The target was a TetR transcriptional regulator CgmR-like C-terminal domain-containing protein from Stenotrophomonas, possibly just one domain of it, and the binder was a 66-residue minibinder.

Target sequence: MSRPFPLLSTTEPANVPALASALTEFDRAVQALIAQDPDAYGRFSRAYVTAIFRACLLPPEPGAGTPRGRPDPEVAQALKQWIQAQLQLHPGEGDDHRLTAARRAAHGFWLQSMACPIDGDGQPRAARLLEGLLALTRPL

Starting binder sequence: MRSLFDDERPSLDPLAEVVRRHGVDPRELARLLYRYIVFYYGIDRAAADRAFRVELRELRRRVRRR

Predicted structure:
């Protein structure tokens, strides 16, 4: 049992197959959330924020090392390309200030969680942050 | 077009709303923005630190103005 995002935090270039698998699993989670969401406004951005926080709040595997460092440049490029492709499929979300703020903050949260995984002390703060970011993804 | 700027700097108004309405620490949000900026711009450490201080100051100002 492994968390896809902690594996992606390694700096080893030889993890390209692991990157493809992790991004596929992340895409599957996002698409499942989109499929269940009846509210068209912010559907992708809401799914993205939700999937990020779910992945980051999973307990680390017992005995697994905590990954440290920045994502591999290939990881960064693949995620950027994936996000751009999703925004093309969800017109208007790329131009929306509230949705963009929510996605960027969630992305920063993911990057922070790779450097400093969240545990019991950080979970109430993460829950408030998630609640606030999800509120940005709802119509006013 | 608005999408031309969304990868360079996040808008601060929605995040100020998050601070005010959900009690999120503005330093925490500024830190997330810092991580995002460094991730996508690849800027040097000194430029990133300057950007972080600017973003934090601006976020706090917008929170106070409502």
């Amino acid at each position: 049992m492994s968390r896809p995002f902690p594996l992606l935090s390694t700096t080893e270039p030889a993890n390209v197959p692991a990157l493809a698998s992790a991004l596929t699993e992340f895409d599957r989670a996002v698409q499942a959330l989109i499929a269940q969401d009846p509210d068209a406004y912010g559907r992708f951005s809401r799914a993205y924020v939700t999937a990020i926080f779910r992945a980051c709040l999973l307990p680390p595997e017992p005995g697994a090392g905590t990954p440290r460092g920045r994502p591999d440049p290939e990881v960064a490029q693949a995620l950027k390309q994936w996000i751009q492709a999703q925004l093309q499929l969800h017109p208007g979300e790329g131009d929306d200030h509230r949705l963009t703020a929510a996605r960027r903050a969630a992305h920063g949260f993911w990057l922070q969680s790779m450097a400093c995984p969240i545990d019991g002390d950080g979970q109430p703060r993460a829950a408030r942050l998630l609640e606030g970011l999800l509120a940005l993804t709802r119509p006013l | 077009m608005r999408s031309l700027f969304d990868d360079e700097r996040p808008s601060l108004d929605p995040l100020a709303e998050v601070v005010r309405r959900h009690g999120v620490d503005p330093r925490e949000l500024a830190r997330l923005l810092y991580r995002y900026i460094v991730f996508y711009y690849g800027i040097d450490r000194a430029a990133a630190d300057r950007a972080f201080r600017v973003e934090l100051r601006e976020l706090r100002r917008r929170v106070r103005r409502r």

The site was mostly helical, and two binder helices lay against it. Along the first, binder P14, L15 and V18 covered a largely nonpolar patch around target A101, G132 and L136. Binder P10 met target R104, E17 formed a salt bridge with target R98, and H22 rested on target E131 and G132. From the connecting loop, binder V24 reached target R128 and L129. On the second helix, binder L32, R35, Y36, F39 and Y40 followed the target's surface from R104 to Q112, with the last two extending to target P71, A76 and K80.

All structures and binding effects here were computed, not measured, and could be mistaken. Each design was compared with the parent sequence, the best one up to that point.

## Design 1: positions 2 and 9

Swapping R2→G and R9→S was predicted to leave binding about the same. Neither arginine had done much at the interface: R2 sat in a loop with no lasting hold on the target, and R9, in the first helix, only grazed target R104. Their replacements made no stable contacts. Binder P10 and V24 drew away from target R104 and R128, respectively, and binder Y36 lost its hydrogen bond to R104, all without evident cost. The starting sequence remained the parent.

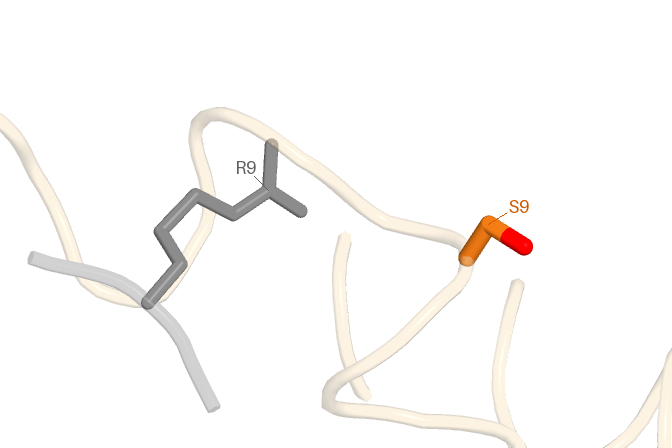
R9→S, with the old binder laid onto the new pose and no target residue near enough to draw; in the close-ups, old side chains are gray, new ones orange and target residues blue. The close-ups each come from a single predicted structure, whose polar contacts are dashed; the discussion ignores those that don't recur across predictions.

## Design 2: positions 22 and 40

With H22→Y and Y40→M, the binder was predicted to bind more tightly. At the end of the first helix, tyrosine kept histidine's contacts with target E131 and G132 and also reached A135. Glycine and alanine leave a shallow surface that a larger ring can plausibly cover. On the second helix, methionine stayed against target K80 but gave up tyrosine's contact with H107, while binder F39 gained a contact with K80. A flexible, nonpolar side chain may fit well along the hydrocarbon part of that lysine. The gain could not be assigned to either swap alone, and both entered the parent sequence.

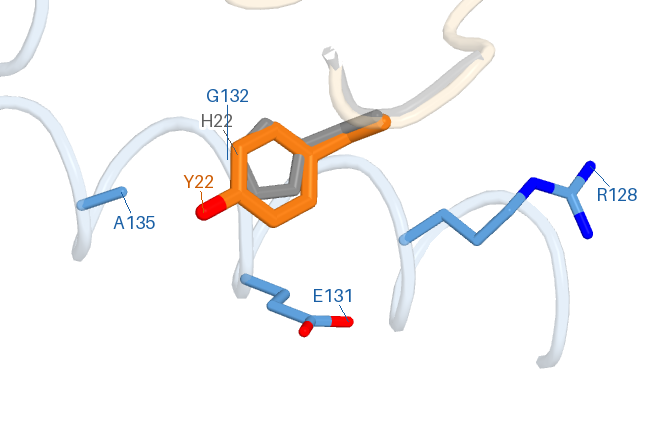
H22→Y beside target R128, E131, G132 and A135.

## Design 3: positions 22 and 31

Y22→F and R31→K made little difference to predicted binding. Phenylalanine covered target E131, G132 and A135 just as tyrosine had, suggesting that the hydroxyl was dispensable. Lysine at 31, on the second helix, kept the positive charge and the marginal contact with target Q112. The hydrogen bond from binder Y36 to target R104 again disappeared with no apparent penalty. Neither swap was kept.

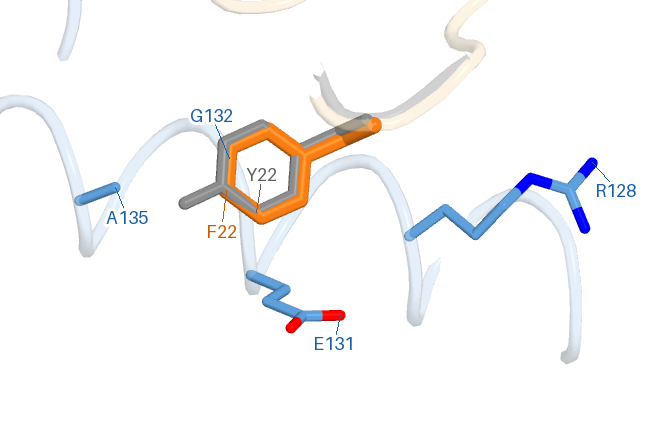
Y22→F with target R128, E131, G132 and A135.

## Design 4: positions 14 and 22

The design carrying P14→V and Y22→R was predicted to bind far more weakly. Arginine at 22 retained target G132 but lost E131 and A135. Valine at 14 touched the same target residues as proline: H97, R98, A101 and L136. Binder E8 even gained a salt bridge with target R104, and binder P10 and S11 picked up target H97 and A101, so the contacts did not readily explain so large a drop. Proline restricts the backbone and valine branches close to it, so the exchange may have altered how the first helix sat. The parent sequence stood.

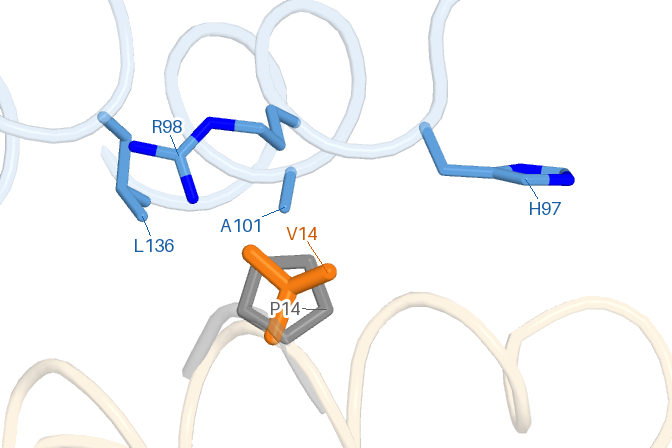
P14→V among target H97, R98, A101 and L136.

## Design 5: positions 7 and 8

The swaps D7→L and E8→L were predicted to improve binding greatly. Near the start of the first helix, D7 had made no lasting contact and E8 had only brushed target R104. Now L7 made a backbone hydrogen bond to R104 and L8 lay against it. Binder S11 also hydrogen-bonded to R104 and touched target A101, and binder P10 met target H97, while binder Y36 gave up its hydrogen bond to R104.

Acids might seem the natural partners for arginine, but its side chain also offers a long hydrocarbon stem and a flat face. The leucines, which favor helix, may have settled this segment so that it could both cover R104 and accept hydrogen bonds from it. The pair was carried forward together, their separate contributions unknown.

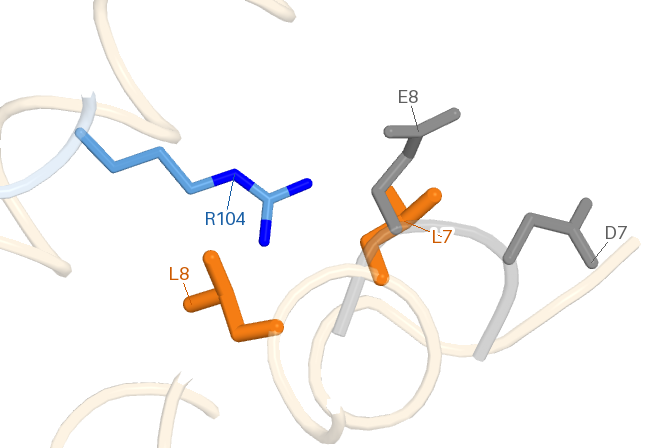
D7→L and E8→L near target R104, with the old binder laid onto the new pose.

## Design 6: positions 40 and 45

Predicted binding weakened with M40→G and R45→E. Methionine had rested against target K80 and made a backbone hydrogen bond to it, whereas glycine did neither. Binder F39 also lost target A76 and H107, although binder L33 gained R104. Position 45, in the third helix, stayed clear of the target with either charge. The likelier cause was therefore the glycine, which removed a side chain and may have loosened the end of the second helix. Both swaps were dropped.

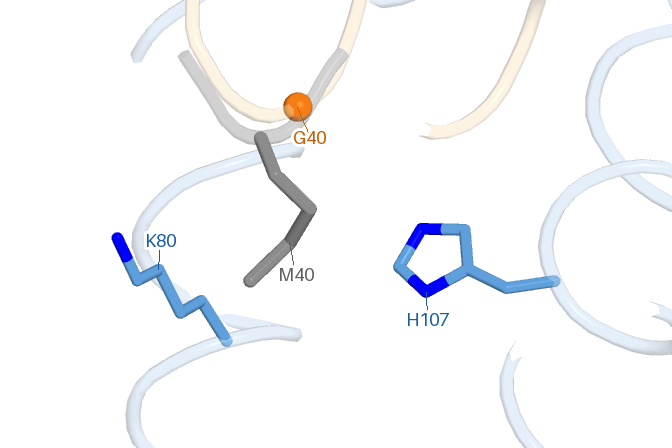
M40→G next to target K80 and H107.

## Design 7: positions 8 and 22

Combining L8→I with Y22→R was predicted to have little effect on binding. Isoleucine remained nonpolar but only skimmed target R104, so leucine's closer fit did not seem essential. Arginine at 22 again kept only target G132. Its tolerance here pointed toward P14→V as the main liability in design 4, though the parent and the accompanying swap both differed. The parent sequence was unchanged.

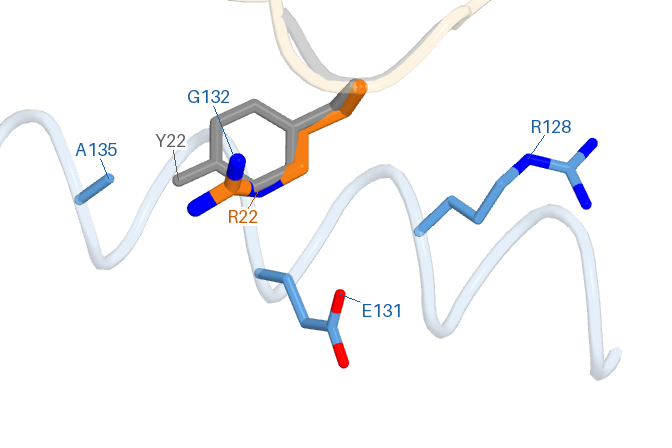
Y22→R with target R128, E131, G132 and A135.

## Design 8: positions 18 and 29

V18→Q and L29→F were predicted to impair binding severely. The complex could no longer be modelled reliably, so the new contacts were unknown. In the parent, V18 had fitted against target G132 and L136, and L29, on the second helix, had lightly touched target A105 and L129. Glutamine may have put a polar amide on a nonpolar patch, or phenylalanine may have crowded the space beneath the second helix. Neither was retained.

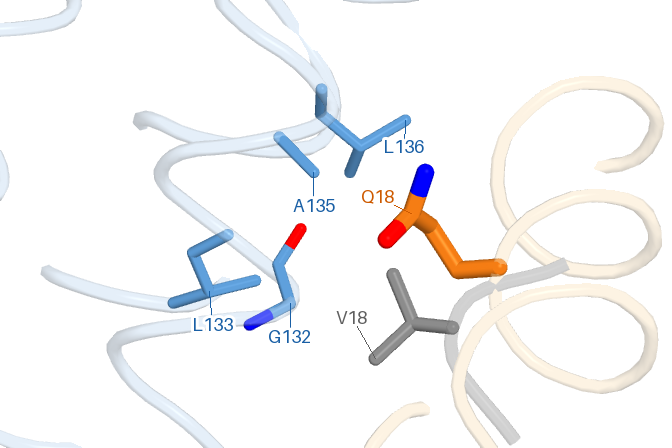
V18→Q near target G132, L133, A135 and L136.

## Design 9: positions 29 and 32

A binder with L29→V and L32→T was predicted to bind about as well as the parent sequence. Valine withdrew from target A105 and L129, which leucine had scarcely reached. Threonine at 32 kept target G108 and F109 and exchanged Q112 for A105. Neighbors may have compensated: binder R31 settled against target Q112, while binder R35 hydrogen-bonded to it and reached G108. Smaller side chains thus seemed acceptable here, but were not adopted.

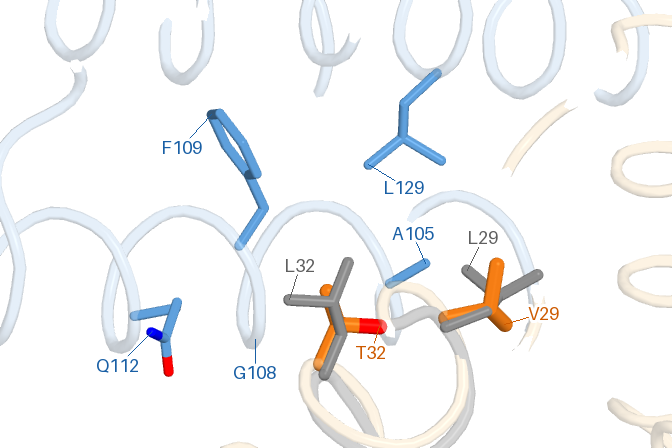
L29→V and L32→T with target A105, G108, F109, Q112 and L129.

## Design 10: positions 15 and 35

After L15→N and R35→E, the binder was predicted to bind much more weakly, and its placement on the target became uncertain. L15 had sat against target A101, and R35 had lain along target L111 and Q112. Asparagine is polar and a poor helix former, a doubtful match for an alanine surface. Glutamate reversed the charge at 35 and shortened the side chain available to cover L111. Either could have been responsible, and the design was set aside.

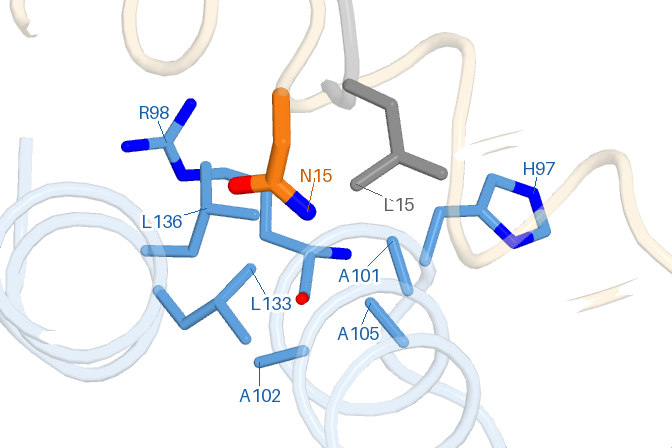
L15→N laid onto the earlier design's pose, among target H97, R98, A101, A102, A105, L133 and L136.

## Design 11: positions 7 and 14

L7→M together with P14→K was predicted to impair binding. Methionine preserved the backbone hydrogen bond to target R104. Lysine kept proline's contacts with target R98, A101 and L136 and added H97, so lost contacts were not the explanation. Its positive charge near R98 may have been unfavorable. More broadly, both designs that replaced P14 fared worse, hinting that proline's compact shape mattered, though neither isolated it. The parent kept L7 and P14.

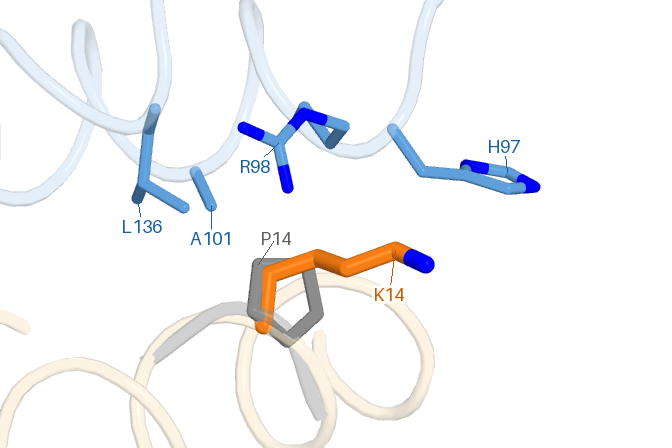
P14→K among target H97, R98, A101 and L136.

## Design 12: positions 31 and 35

Weaker binding was predicted for R31→P with R35→K. Proline lost arginine's faint contact with target Q112, lysine at 35 still lay along target L111 and Q112, and binder L33 gained target R104. These small shifts explained little. Proline within a helix lacks the backbone NH needed for regular hydrogen bonding, so it may have distorted the second helix, although a cost from lysine could not be excluded. Neither swap went forward.

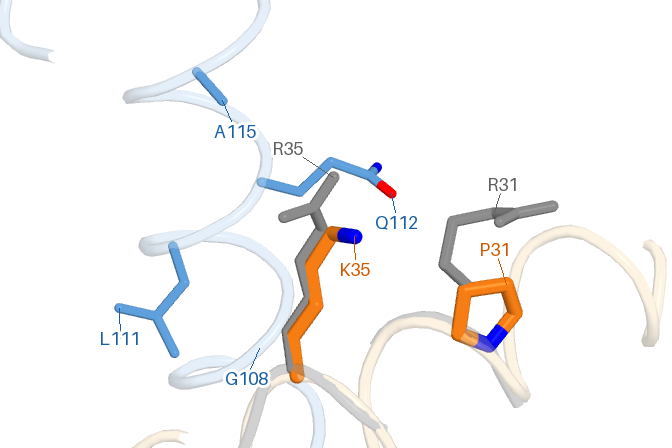
R31→P and R35→K with target G108, L111, Q112 and A115.

## Design 13: positions 7 and 32

The swaps L7→Y and L32→Y left predicted binding essentially unchanged. The backbone hydrogen bond from position 7 to target R104 survived another change of side chain. Tyrosine at 32 kept target G108, F109 and Q112 and extended to L129. Binder R31 and R35 also engaged target Q112 more closely, and R35 reached G108. Position 32 apparently had room for a ring, but the added contacts brought no net gain, and the parent sequence stayed.

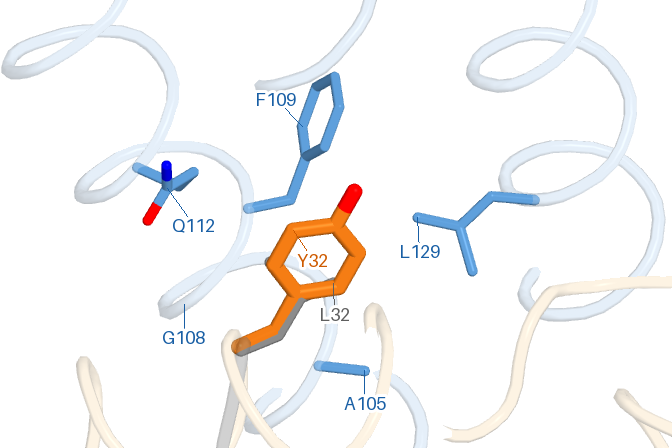
L32→Y with target A105, G108, F109, Q112 and L129.

## Design 14: positions 11 and 22

With S11→T and Y22→E, the design was predicted to bind about as tightly as its parent. Threonine kept target A101 and added T100 but lost serine's hydrogen bond to R104. Binder L8 also left R104, while binder L33 reached it. Glutamate at 22 touched target R128, E131 and G132, and binder R21 took over the contact with A135. Tolerance of either charge at 22 suggested an adaptable edge of the interface. The swaps were not kept.

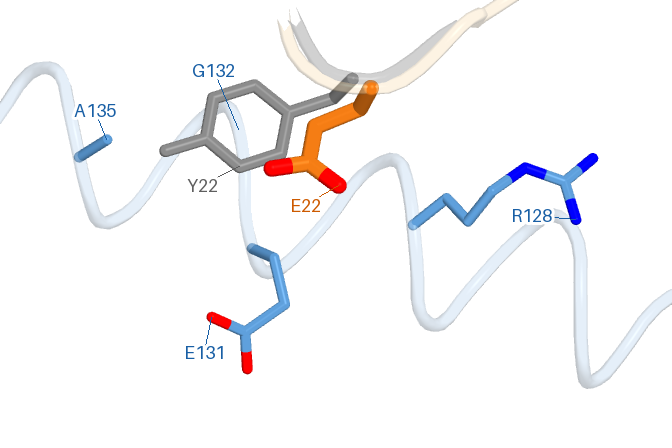
Y22→E beside target R128, E131, G132 and A135.

## Design 15: positions 17 and 35

No clear change in binding was predicted for E17→Y and R35→F. Tyrosine gave up the salt bridge to target R98 and only brushed L136. Phenylalanine at 35 kept target L111 and Q112 and spread onto G108 and A115, a mostly nonpolar surface suited to a ring. Binder R31 gained a hydrogen bond to target Q112, and binder L32 reached L129. A loss and a gain may have cancelled, or both may have been minor. The parent sequence was retained.

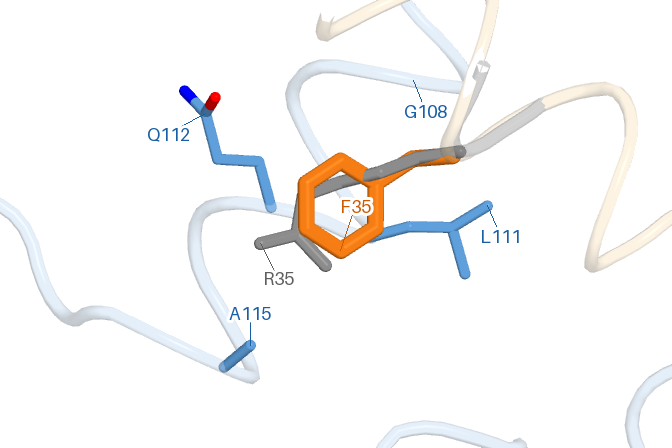
R35→F with target G108, L111, Q112 and A115.

## Design 16: positions 22 and 36

The pair Y22→A and Y36→E was predicted to bind more weakly. Alanine was too short to do more than graze target R128 and G132. Glutamate at 36 still touched target R104 and H107, but formed no salt bridge and offered less surface than a ring. Binder L8 lost R104, while binder V18, L33 and M40 gained target L133, A105 and H107, respectively. Earlier tolerance at 22 cast suspicion on Y36→E, though no side chain as small as alanine had been tried there. Both tyrosines stayed in the parent.

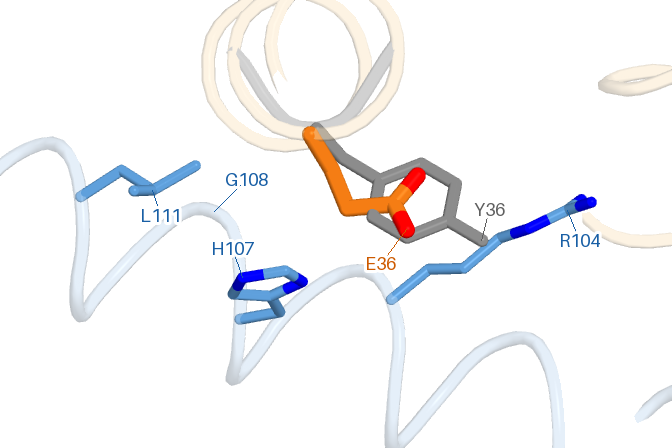
Y36→E with target R104, H107, G108 and L111.

## Design 17: positions 32 and 40

L32→T and M40→D were predicted to impair binding sharply. Threonine met target A105, G108 and F109, as it had in design 9 without a net penalty, making aspartate the likelier cause. Despite its complementary charge, aspartate scarcely reached target K80 and lost both methionine's close fit and the backbone hydrogen bond. As with glycine, a short side chain with little helix preference seemed ill suited to position 40. The swaps were discarded.

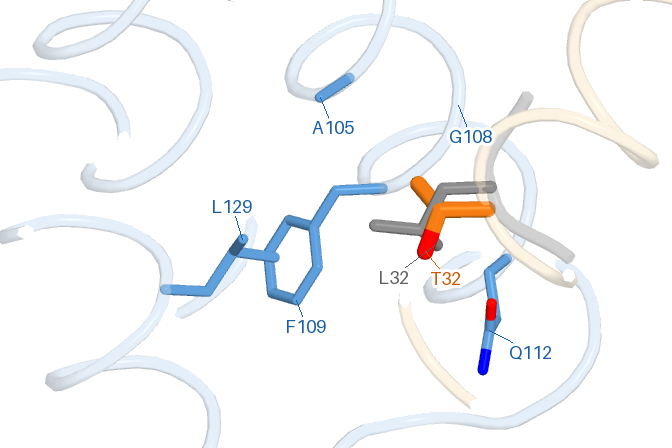
L32→T with target A105, G108, F109, Q112 and L129.

## The final sequence and what the target favored

Design 5 was the best overall, carrying D7→L, E8→L, H22→Y and Y40→M. It was predicted to bind far more tightly than the starting binder, with a confidently modelled interface.

Final binder sequence: MRSLFDLLRPSLDPLAEVVRRYGVDPRELARLLYRYIVFMYGIDRAAADRAFRVELRELRRRVRRR

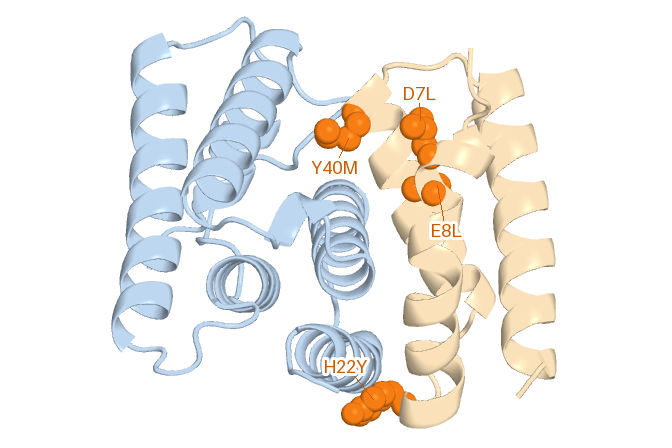
The whole final complex, with the target pale blue, the binder pale orange and side chains that differ from the start as orange spheres.

Because the swaps came in pairs, preferences at single positions remained inferences. On the first helix, the predictions favored uncharged, largely nonpolar residues at binder 7 and 8, with a backbone hydrogen bond to target R104. They supported keeping compact P14 and nonpolar L15 and V18 over target A101, G132 and L136. Binder 22 accepted rings or either charge.

On the second helix, the predictions favored an aromatic residue at binder 36 against target R104 and H107, and a long, nonpolar one such as methionine at 40 against target K80. Binder F39 bridged target P71, A76, H107 and L111 but was never varied. Position 32 accepted leucine, threonine or tyrosine, and 35 accepted arginine or phenylalanine over target L111 and Q112.

The predictions argued against polar residues at binder 15 and 18, replacing P14, a bulky ring at 29, proline at 31, glycine at 40, and acids at 35, 36 or 40. Around target R104 and K80, they favored covering the side chain and hydrogen-bonding through the backbone over simply supplying an opposite charge.